# Fitting a minibinder to a bacterial DNA-binding protein

The starting design is a 93-residue helical minibinder that lays its second and third helices against a bacterial DNA-binding protein. Structures and outcomes here are all computed, with each reported effect resting on a model's assessment of the interface rather than on a measurement.

The target sequence: MFKQKYIITVESETPPKICLGDSIHGTTVIALESEQYPDLVDVAWLAKRFQMSRASISAKINCFNVGGPRKQLFDPNVVIPILKTNLTNRRGRKRIN

The starting binder: SILEELKKYIDKLEELAKILREKGEDNKANVISSIVLAFKAAKKSKEPVETQKRVAKLAKYIIENKVSKKTDDEIIKEAKSLLDEILEIIESQ

Folding the sequences together gives this model.
Amino acid sequence: MFKQKYIITVESETPPKICLGDSIHGTTVIALESEQYPDLVDVAWLAKRFQMSRASISAKINCFNVGGPRKQLFDPNVVIPILKTNLTNRRGRKRIN
Amino acid sequence: SILEELKKYIDKLEELAKILREKGEDNKANVISSIVLAFKAAKKSKEPVETQKRVAKLAKYIIENKVSKKTDDEIIKEAKSLLDEILEIIESQ
Repeated sequence: MFKQKYIITVESETPPKICLGDSIHGTTVIALESEQYPDLVDVAWLAKRFQMSRASISAKINCFNVGGPRKQLFDPNVVIPILKTNLTNRRGRKRIN
Repeated sequence: SILEELKKYIDKLEELAKILREKGEDNKANVISSIVLAFKAAKKSKEPVETQKRVAKLAKYIIENKVSKKTDDEIIKEAKSLLDEILEIIESQ
């Protein structure tokens, strides 16, 4: 019987206290990796990750475009925190529904 | 801490954005305000100081390529100076 590999992605403010060889619900941790982003990403990459329209992404971060006018490119390390702030900072007093 | 020291400069940048808006220079004010937002968002990132360093470098690029093409006014020069000081503080660590 072949063992299947599964990947779990977690979010935390500090590195999770998980070691290689740990057991999680009867499975063995065989790899630990921090998520790495490409050096530059386009609007489509961000839209997929945040489940937002391309127009919404571009409108929020267009100031930070480091590509050309036909190919918008962004440093994900800069713009991902910005996009996360928008998701958690609901300005319900505005009509942005 | 370094984040508290950097906050002093970020607050000064935010004040410059307010001054630009009061002068009716809304496009410039919007750029500086977006940069301030990026610095504030960076404090909540996985690597706050490194991310603020990236923001500062990107902000200098943005100002030089999207704001100061025709003329540099004194407010924009001050904003560039504040960004340089932010980078000096971070890189002296």

The binder covers a target loop that includes C63 and F64, along with a neighboring helix bearing V78, P81 and I82. From the binder's second helix, S34, A38 and A41 rest on this mostly nonpolar surface, followed by S45 in the connecting loop. The third helix adds V55, L58 and I62. Binder R54 forms a salt bridge with target D75, and binder K66 donates a hydrogen bond to the backbone of target N65.

Each trial is compared with the current lead, which at first is this starting design.

## The second helix and the middle of the interface

In which direction does V31I push predicted binding? Nowhere much, so the starting design remains the lead. Binder V31, on the second helix, only grazes target C63, and isoleucine does the same. The extra carbon finds no new surface to cover.

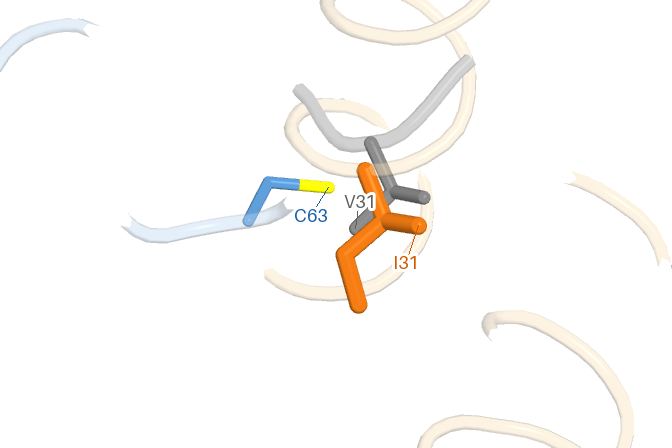
V31I beside target C63, with the old side chain gray, the new one orange and target residues blue, as in all the close-ups. Dashes in these pictures mark polar contacts in a single prediction; the text follows the consensus of the predictions, so the two can differ.

Will the target be bound less tightly after I35T/S45D? Yes, far less tightly by prediction, and the model no longer places the binder with confidence. Binder I35 originally brushes target F64, while S45 rests on target P81. A hydroxyl near an aromatic ring and a negative charge against proline could both be costly, but the pair leaves their shares unresolved.

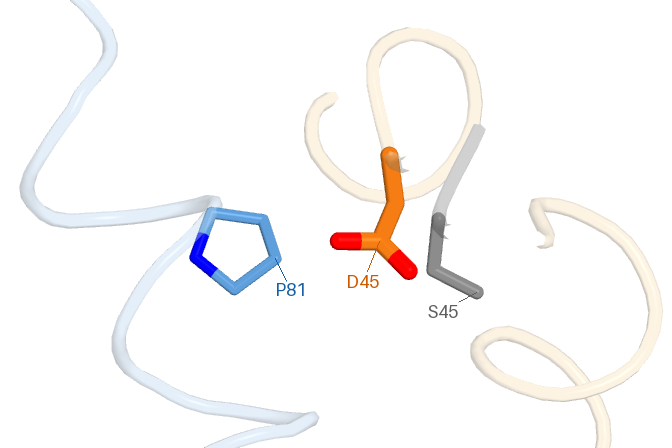
S45D shown with target P81.

Is L58N bad news for binding? Yes, the prediction is much worse, with no reliable docked arrangement. Binder L58 reaches from the third helix to both F64 and V78 on the target. Asparagine has a similar branched shape but ends in a polar amide, which probably makes a poor partner for these two greasy side chains.

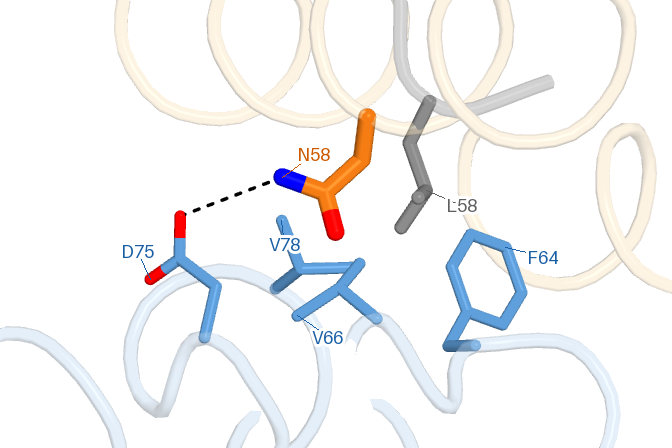
L58N among target F64, V66, D75 and V78.

Which way does K44E move binding? Neither way appreciably, according to the model. Binder position 44, at the end of the second helix, makes no lasting target contact as lysine or glutamate. That may be why reversing its charge matters so little, and the substitution is not kept.

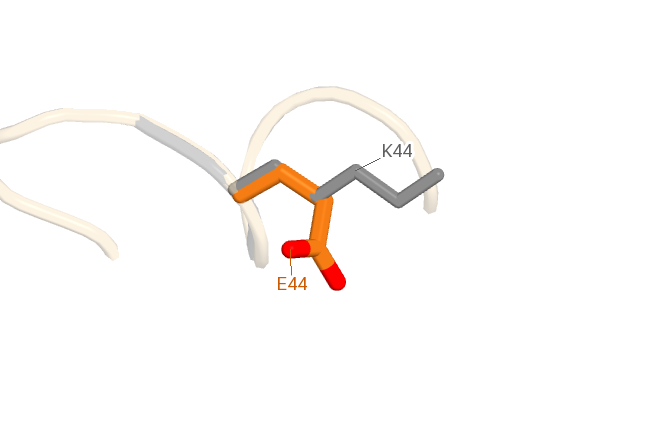
K44E, with the old binder laid onto the new pose and no target residue close enough to draw.

## The third helix and its neighbors

Does R54Q/L58F loosen the binder's hold? Yes, the predicted hold is far weaker, and the pose becomes uncertain. Binder R54 had paired with target D75 and leaned on N77, and neutral glutamine cannot form that salt bridge. Phenylalanine meanwhile puts a larger, rigid group where leucine met target F64 and V78. This trial alone cannot separate the two effects.

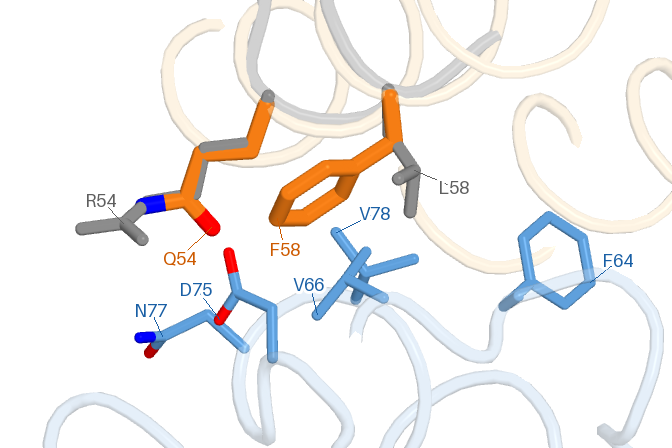
L58F/R54Q laid onto the earlier design's pose, with target F64, V66, D75, N77 and V78.

Is I35L/K66I a setback? Yes, a large one in the computed result, which offers no trustworthy pose. Leucine reshapes the binder side chain that lightly touched target F64. Isoleucine at binder position 66 lacks the amino group that bonded to the backbone of target N65. Losing that bond is a plausible cost, though the change at 35 may also matter.

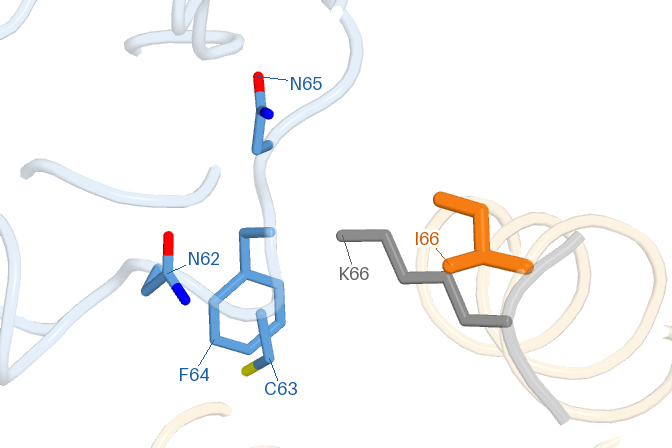
K66I next to target N62, C63, F64 and N65.

Where does L58F alone send binding? Sharply downward in the prediction, again without a convincing placement of the binder. The space by target F64 and V78 apparently needs the right shape as well as a nonpolar occupant. Since phenylalanine is enough to cause a large loss, the R54Q/L58F result says little about the salt bridge.

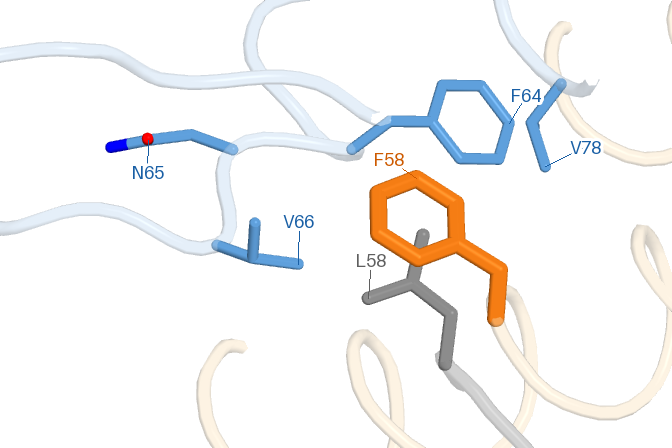
L58F with target F64, N65, V66 and V78.

Will T51I/V55T leave the target less tightly held? Yes, predicted binding is plainly weaker. On the third helix, binder position 51 goes from skimming target N77 to packing against it, while position 55 retreats from target V78 to a faint touch. Threonine replaces one of valine's methyl groups with a hydroxyl, so a reasonable reading is that the lost nonpolar contact outweighs the gain at the edge.

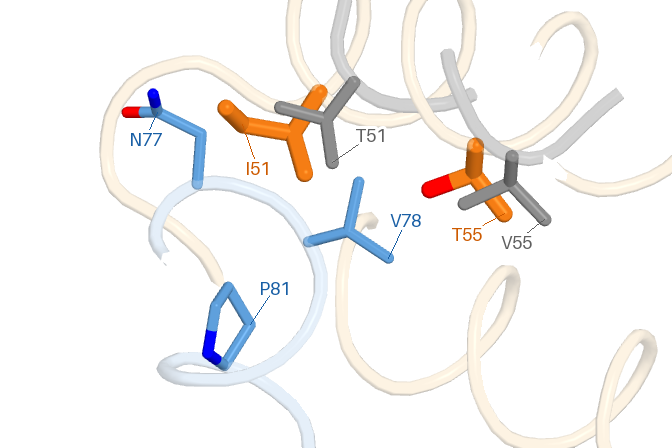
T51I/V55T facing target N77, V78 and P81.

Does L58A/K66M hurt binding? Yes, the model rates it far lower and cannot settle on a pose. Alanine is probably too short for the binder to span target F64 and V78. Methionine keeps much of lysine's length but cannot donate its hydrogen bond to the target backbone. Either loss, or both, could be responsible.

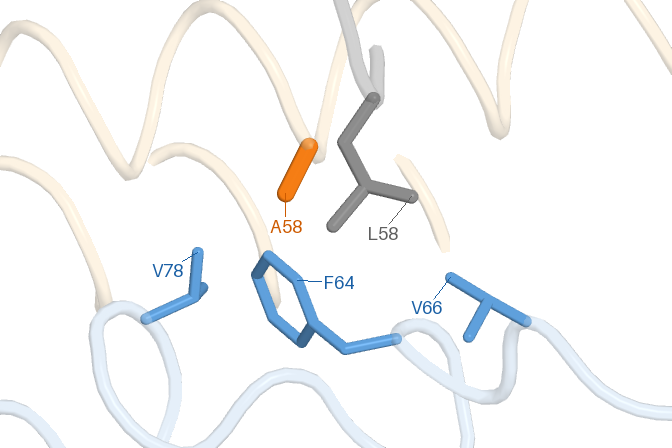
L58A with target F64, V66 and V78.

## The surface around target I82 and T85

In which direction does L37Y/Y61L take binding? It stays about level in the prediction, and the lead is unchanged. Binder L37, on the second helix, hardly reaches target I82, whereas tyrosine lies against I82 and T85 and hydrogen bonds to N86. On the third helix, binder position 61 gives up its light touch on target V66, and binder K66 loses its bond to the target N65 backbone. The gains and losses may cancel.

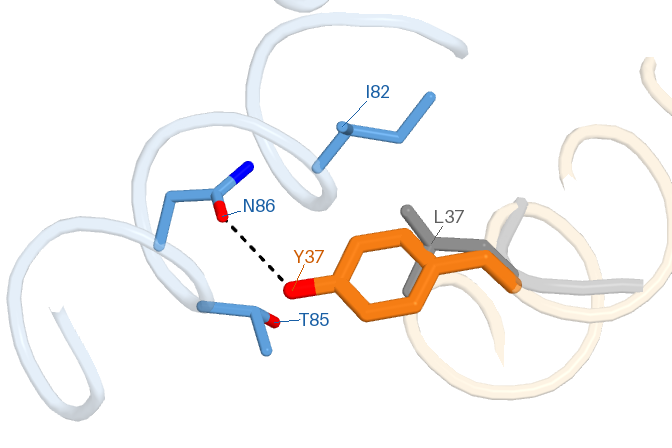
L37Y alongside target I82, T85 and N86.

Will the grip be weaker after L37F/I62V? No, it is predicted to be stronger, and this variant becomes the current lead. Binder F37 spreads across target I82, T85, N86 and I96, well beyond the reach of leucine. Binder V62, though smaller than isoleucine, still sits against target C63 and F64. The broader coverage by the ring is the likelier source of the gain, but neither substitution is tested alone. Both carry forward.

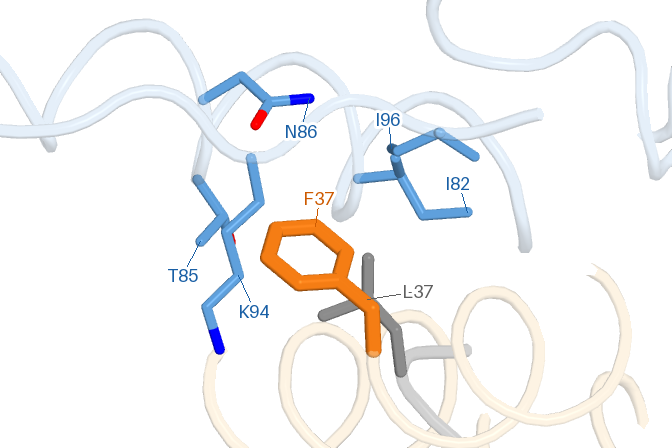
L37F with target I82, T85, N86, K94 and I96.

## The contacts with target F64 and V78

Is K46G/L58N bad for this new lead? Yes, its predicted binding is plainly worse. Binder position 46, in the loop, has no stable target contact before or after. Binder N58 still lies against target F64 and V78, but now offers them a polar group, and binder V62 loses touch with F64. The contact changes point toward position 58, although glycine could also loosen the loop.

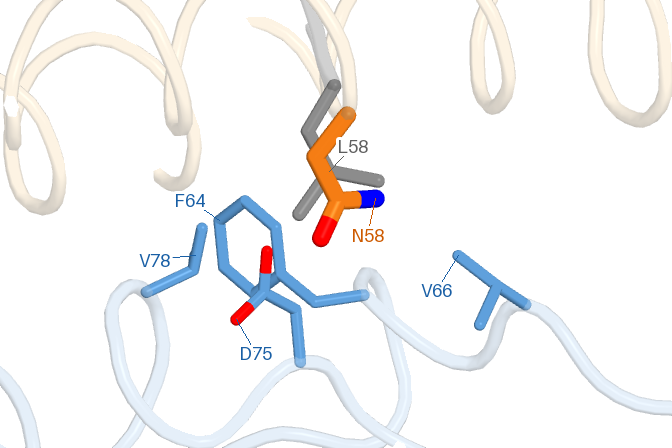
L58N from the K46G/L58N variant, with target F64, V66, D75 and V78.

Which way does K44E/L58N shift binding? Hardly at all in the model, so the lead stands. Binder position 44 drops a glancing contact with target T85. Binder N58 leaves target V78 but stays against F64 and hydrogen bonds to its backbone. Elsewhere, binder I35 gains packing on target F64, while binder V62 loses it and binder S45 comes away from target P81. Satisfying the amide with a hydrogen bond may offset the cost of placing it here.

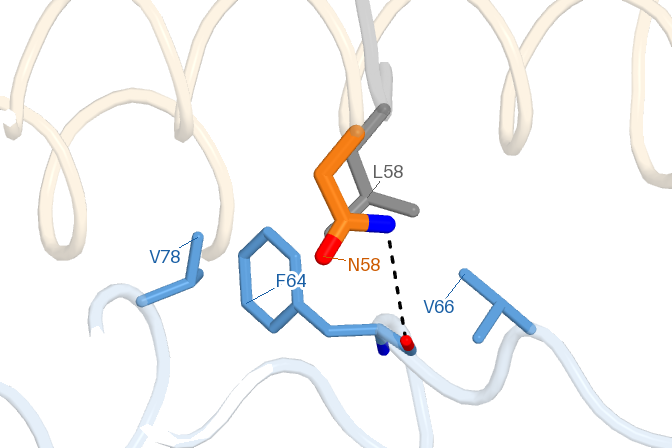
L58N from the K44E/L58N variant, with target F64, V66 and V78.

Does L58N by itself weaken the current lead's hold? Yes, and the predicted loss is large. Binder N58 touches target F64 without the backbone bond and no longer reaches V78. Binder V62 also loses F64, and binder K66 loses a bond that the lead makes to the backbone of target C63. Asparagine thus seems an unreliable substitute, tolerated only in the variant where it finds a polar partner. The contacts do not explain why changes at binder positions 44 and 46 soften the loss.

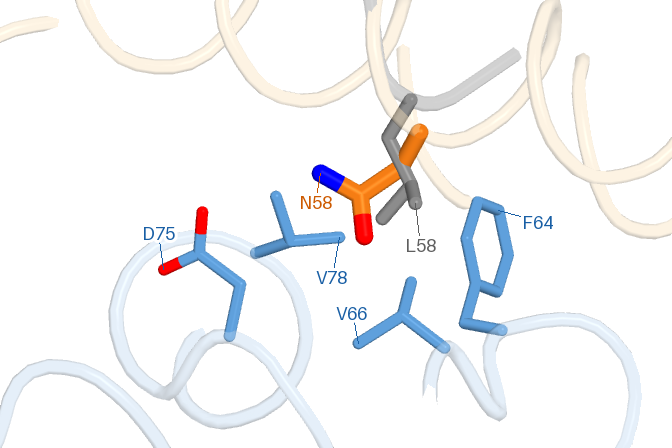
L58N alone, with target F64, V66, D75 and V78.

## Around the target's C63 loop

Is S34F bad news for binding? No, the prediction improves, and this substitution joins L37F/I62V in the current lead. Binder S34, on the second helix, meets only target C63 and F64. Phenylalanine keeps both and adds target I61 and I82, linking the loop to the helices on either side. Binder I35 also settles onto target F64, and binder R54 onto target V78. The ring appears to fill nonpolar space that serine leaves open, and as a lone substitution it can take the credit.

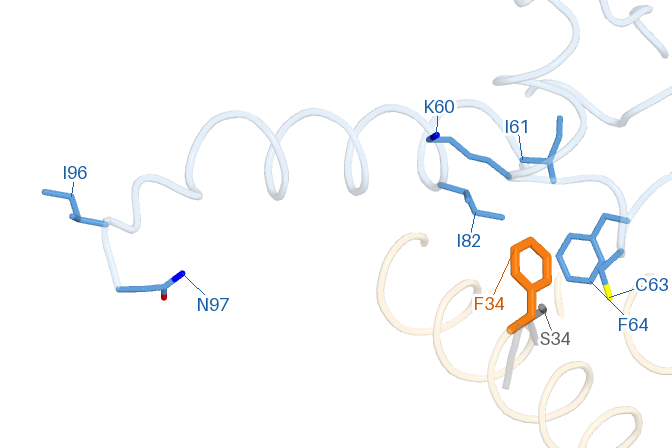
S34F among target K60, I61, C63, F64, I82, I96 and N97.

Where does F34L/K66R push binding? Steeply downward, by prediction. Binder L34 keeps only target C63 of the ring's four partners. Binder R66 merely brushes target N62 and C63, without lysine's bonds to the C63 and N65 backbone. The recently gained packing by binder I35 and R54 disappears too. Keeping one side chain nonpolar and the other positive is not enough, which suggests that shape matters at one or both sites.

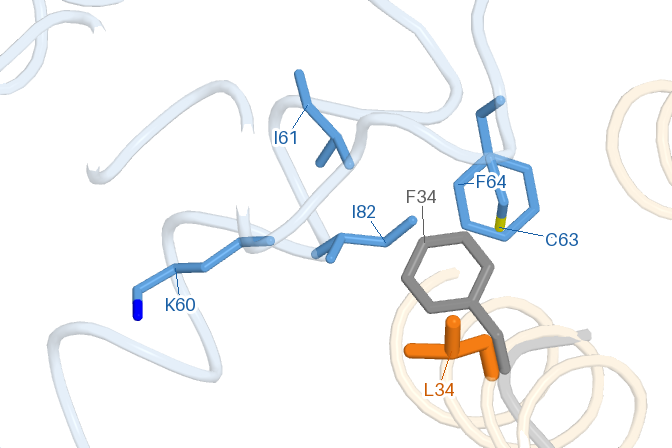
F34L with target K60, I61, C63, F64 and I82.

Will the target be held less tightly after I35W/K66S? Yes, much less in the model, which finds no dependable pose. Tryptophan may crowd the spot where binder I35 meets target F64, and serine is probably too short to make binder K66's bonds to the target backbone. Once more, the two effects cannot be untangled.

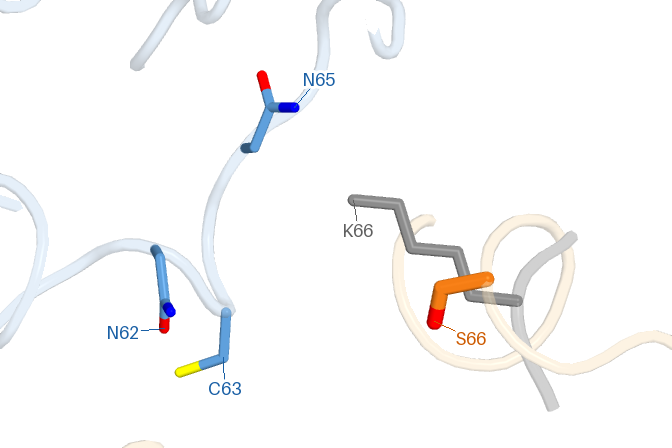
K66S near target N62, C63 and N65.

## The first helix

Does I2L do binding any harm? No, it is predicted to be neither harmful nor helpful, and the lead stays as it is. Binder position 2 makes no persistent contact with the target as either residue, so this exchange of similar side chains has little to act on.

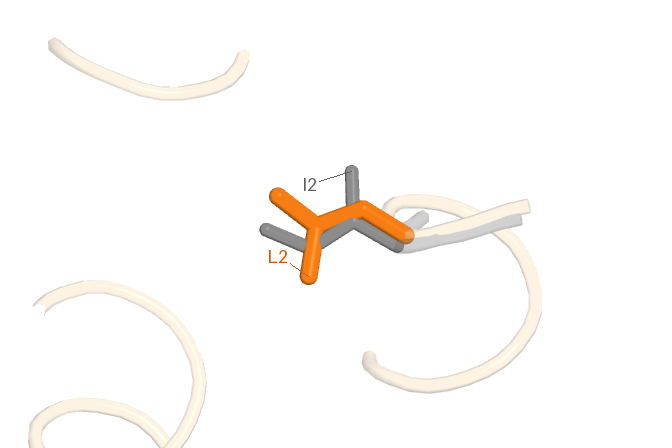
I2L, with no target residue close enough to draw.

## What this target wants

The best design overall carries S34F/L37F/I62V. It has a confidently modelled interface and is predicted to bind far better than the starting design.

Its sequence: SILEELKKYIDKLEELAKILREKGEDNKANVISFIVFAFKAAKKSKEPVETQKRVAKLAKYVIENKVSKKTDDEIIKEAKSLLDEILEIIESQ

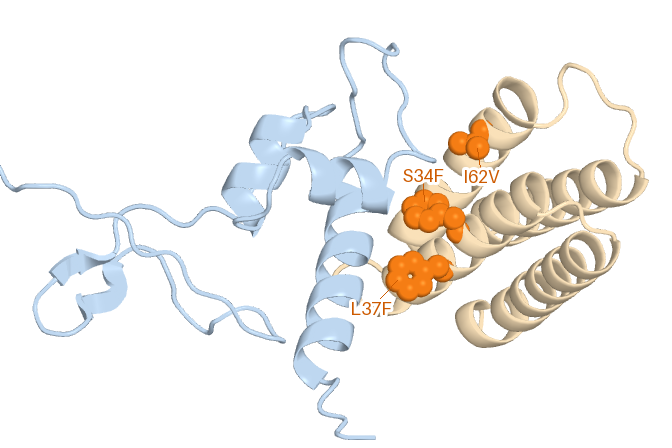
The whole final complex, with the target pale blue, the binder pale orange and the side chains that differ from the start as orange spheres.

The predictions favor close nonpolar coverage of target F64, V78 and I82. On the binder's second helix, the best-supported choice is phenylalanine at 34, touching target I61, C63, F64 and I82. A second phenylalanine at 37 covers target I82, T85 and N86, though its benefit is seen only together with I62V. Binder I35 adds contact with target F64, and the small A38, A41 and S45 lie close against the target in this same patch.

On the third helix, the predictions favor leucine at 58, between target F64 and V78, flanked by valines at 55 and 62, with binder Y61 resting on target V66. They also favor keeping lysine at binder position 66 to reach the target's C63 and N65 backbone. Every variant replacing it fares far worse, although each carries a second substitution. Binder R54 retains its salt bridge with target D75, but its worth is never isolated.

The clearest things to avoid are phenylalanine and, in most settings, asparagine at binder position 58. Paired trials also argue for caution with alanine there, leucine at 34, any of the tested replacements at 35, and added polarity or charge at 45 and 55. The substitutions tried at binder positions 2, 31 and 44, which have little or no target contact, offer no predicted gain on their own.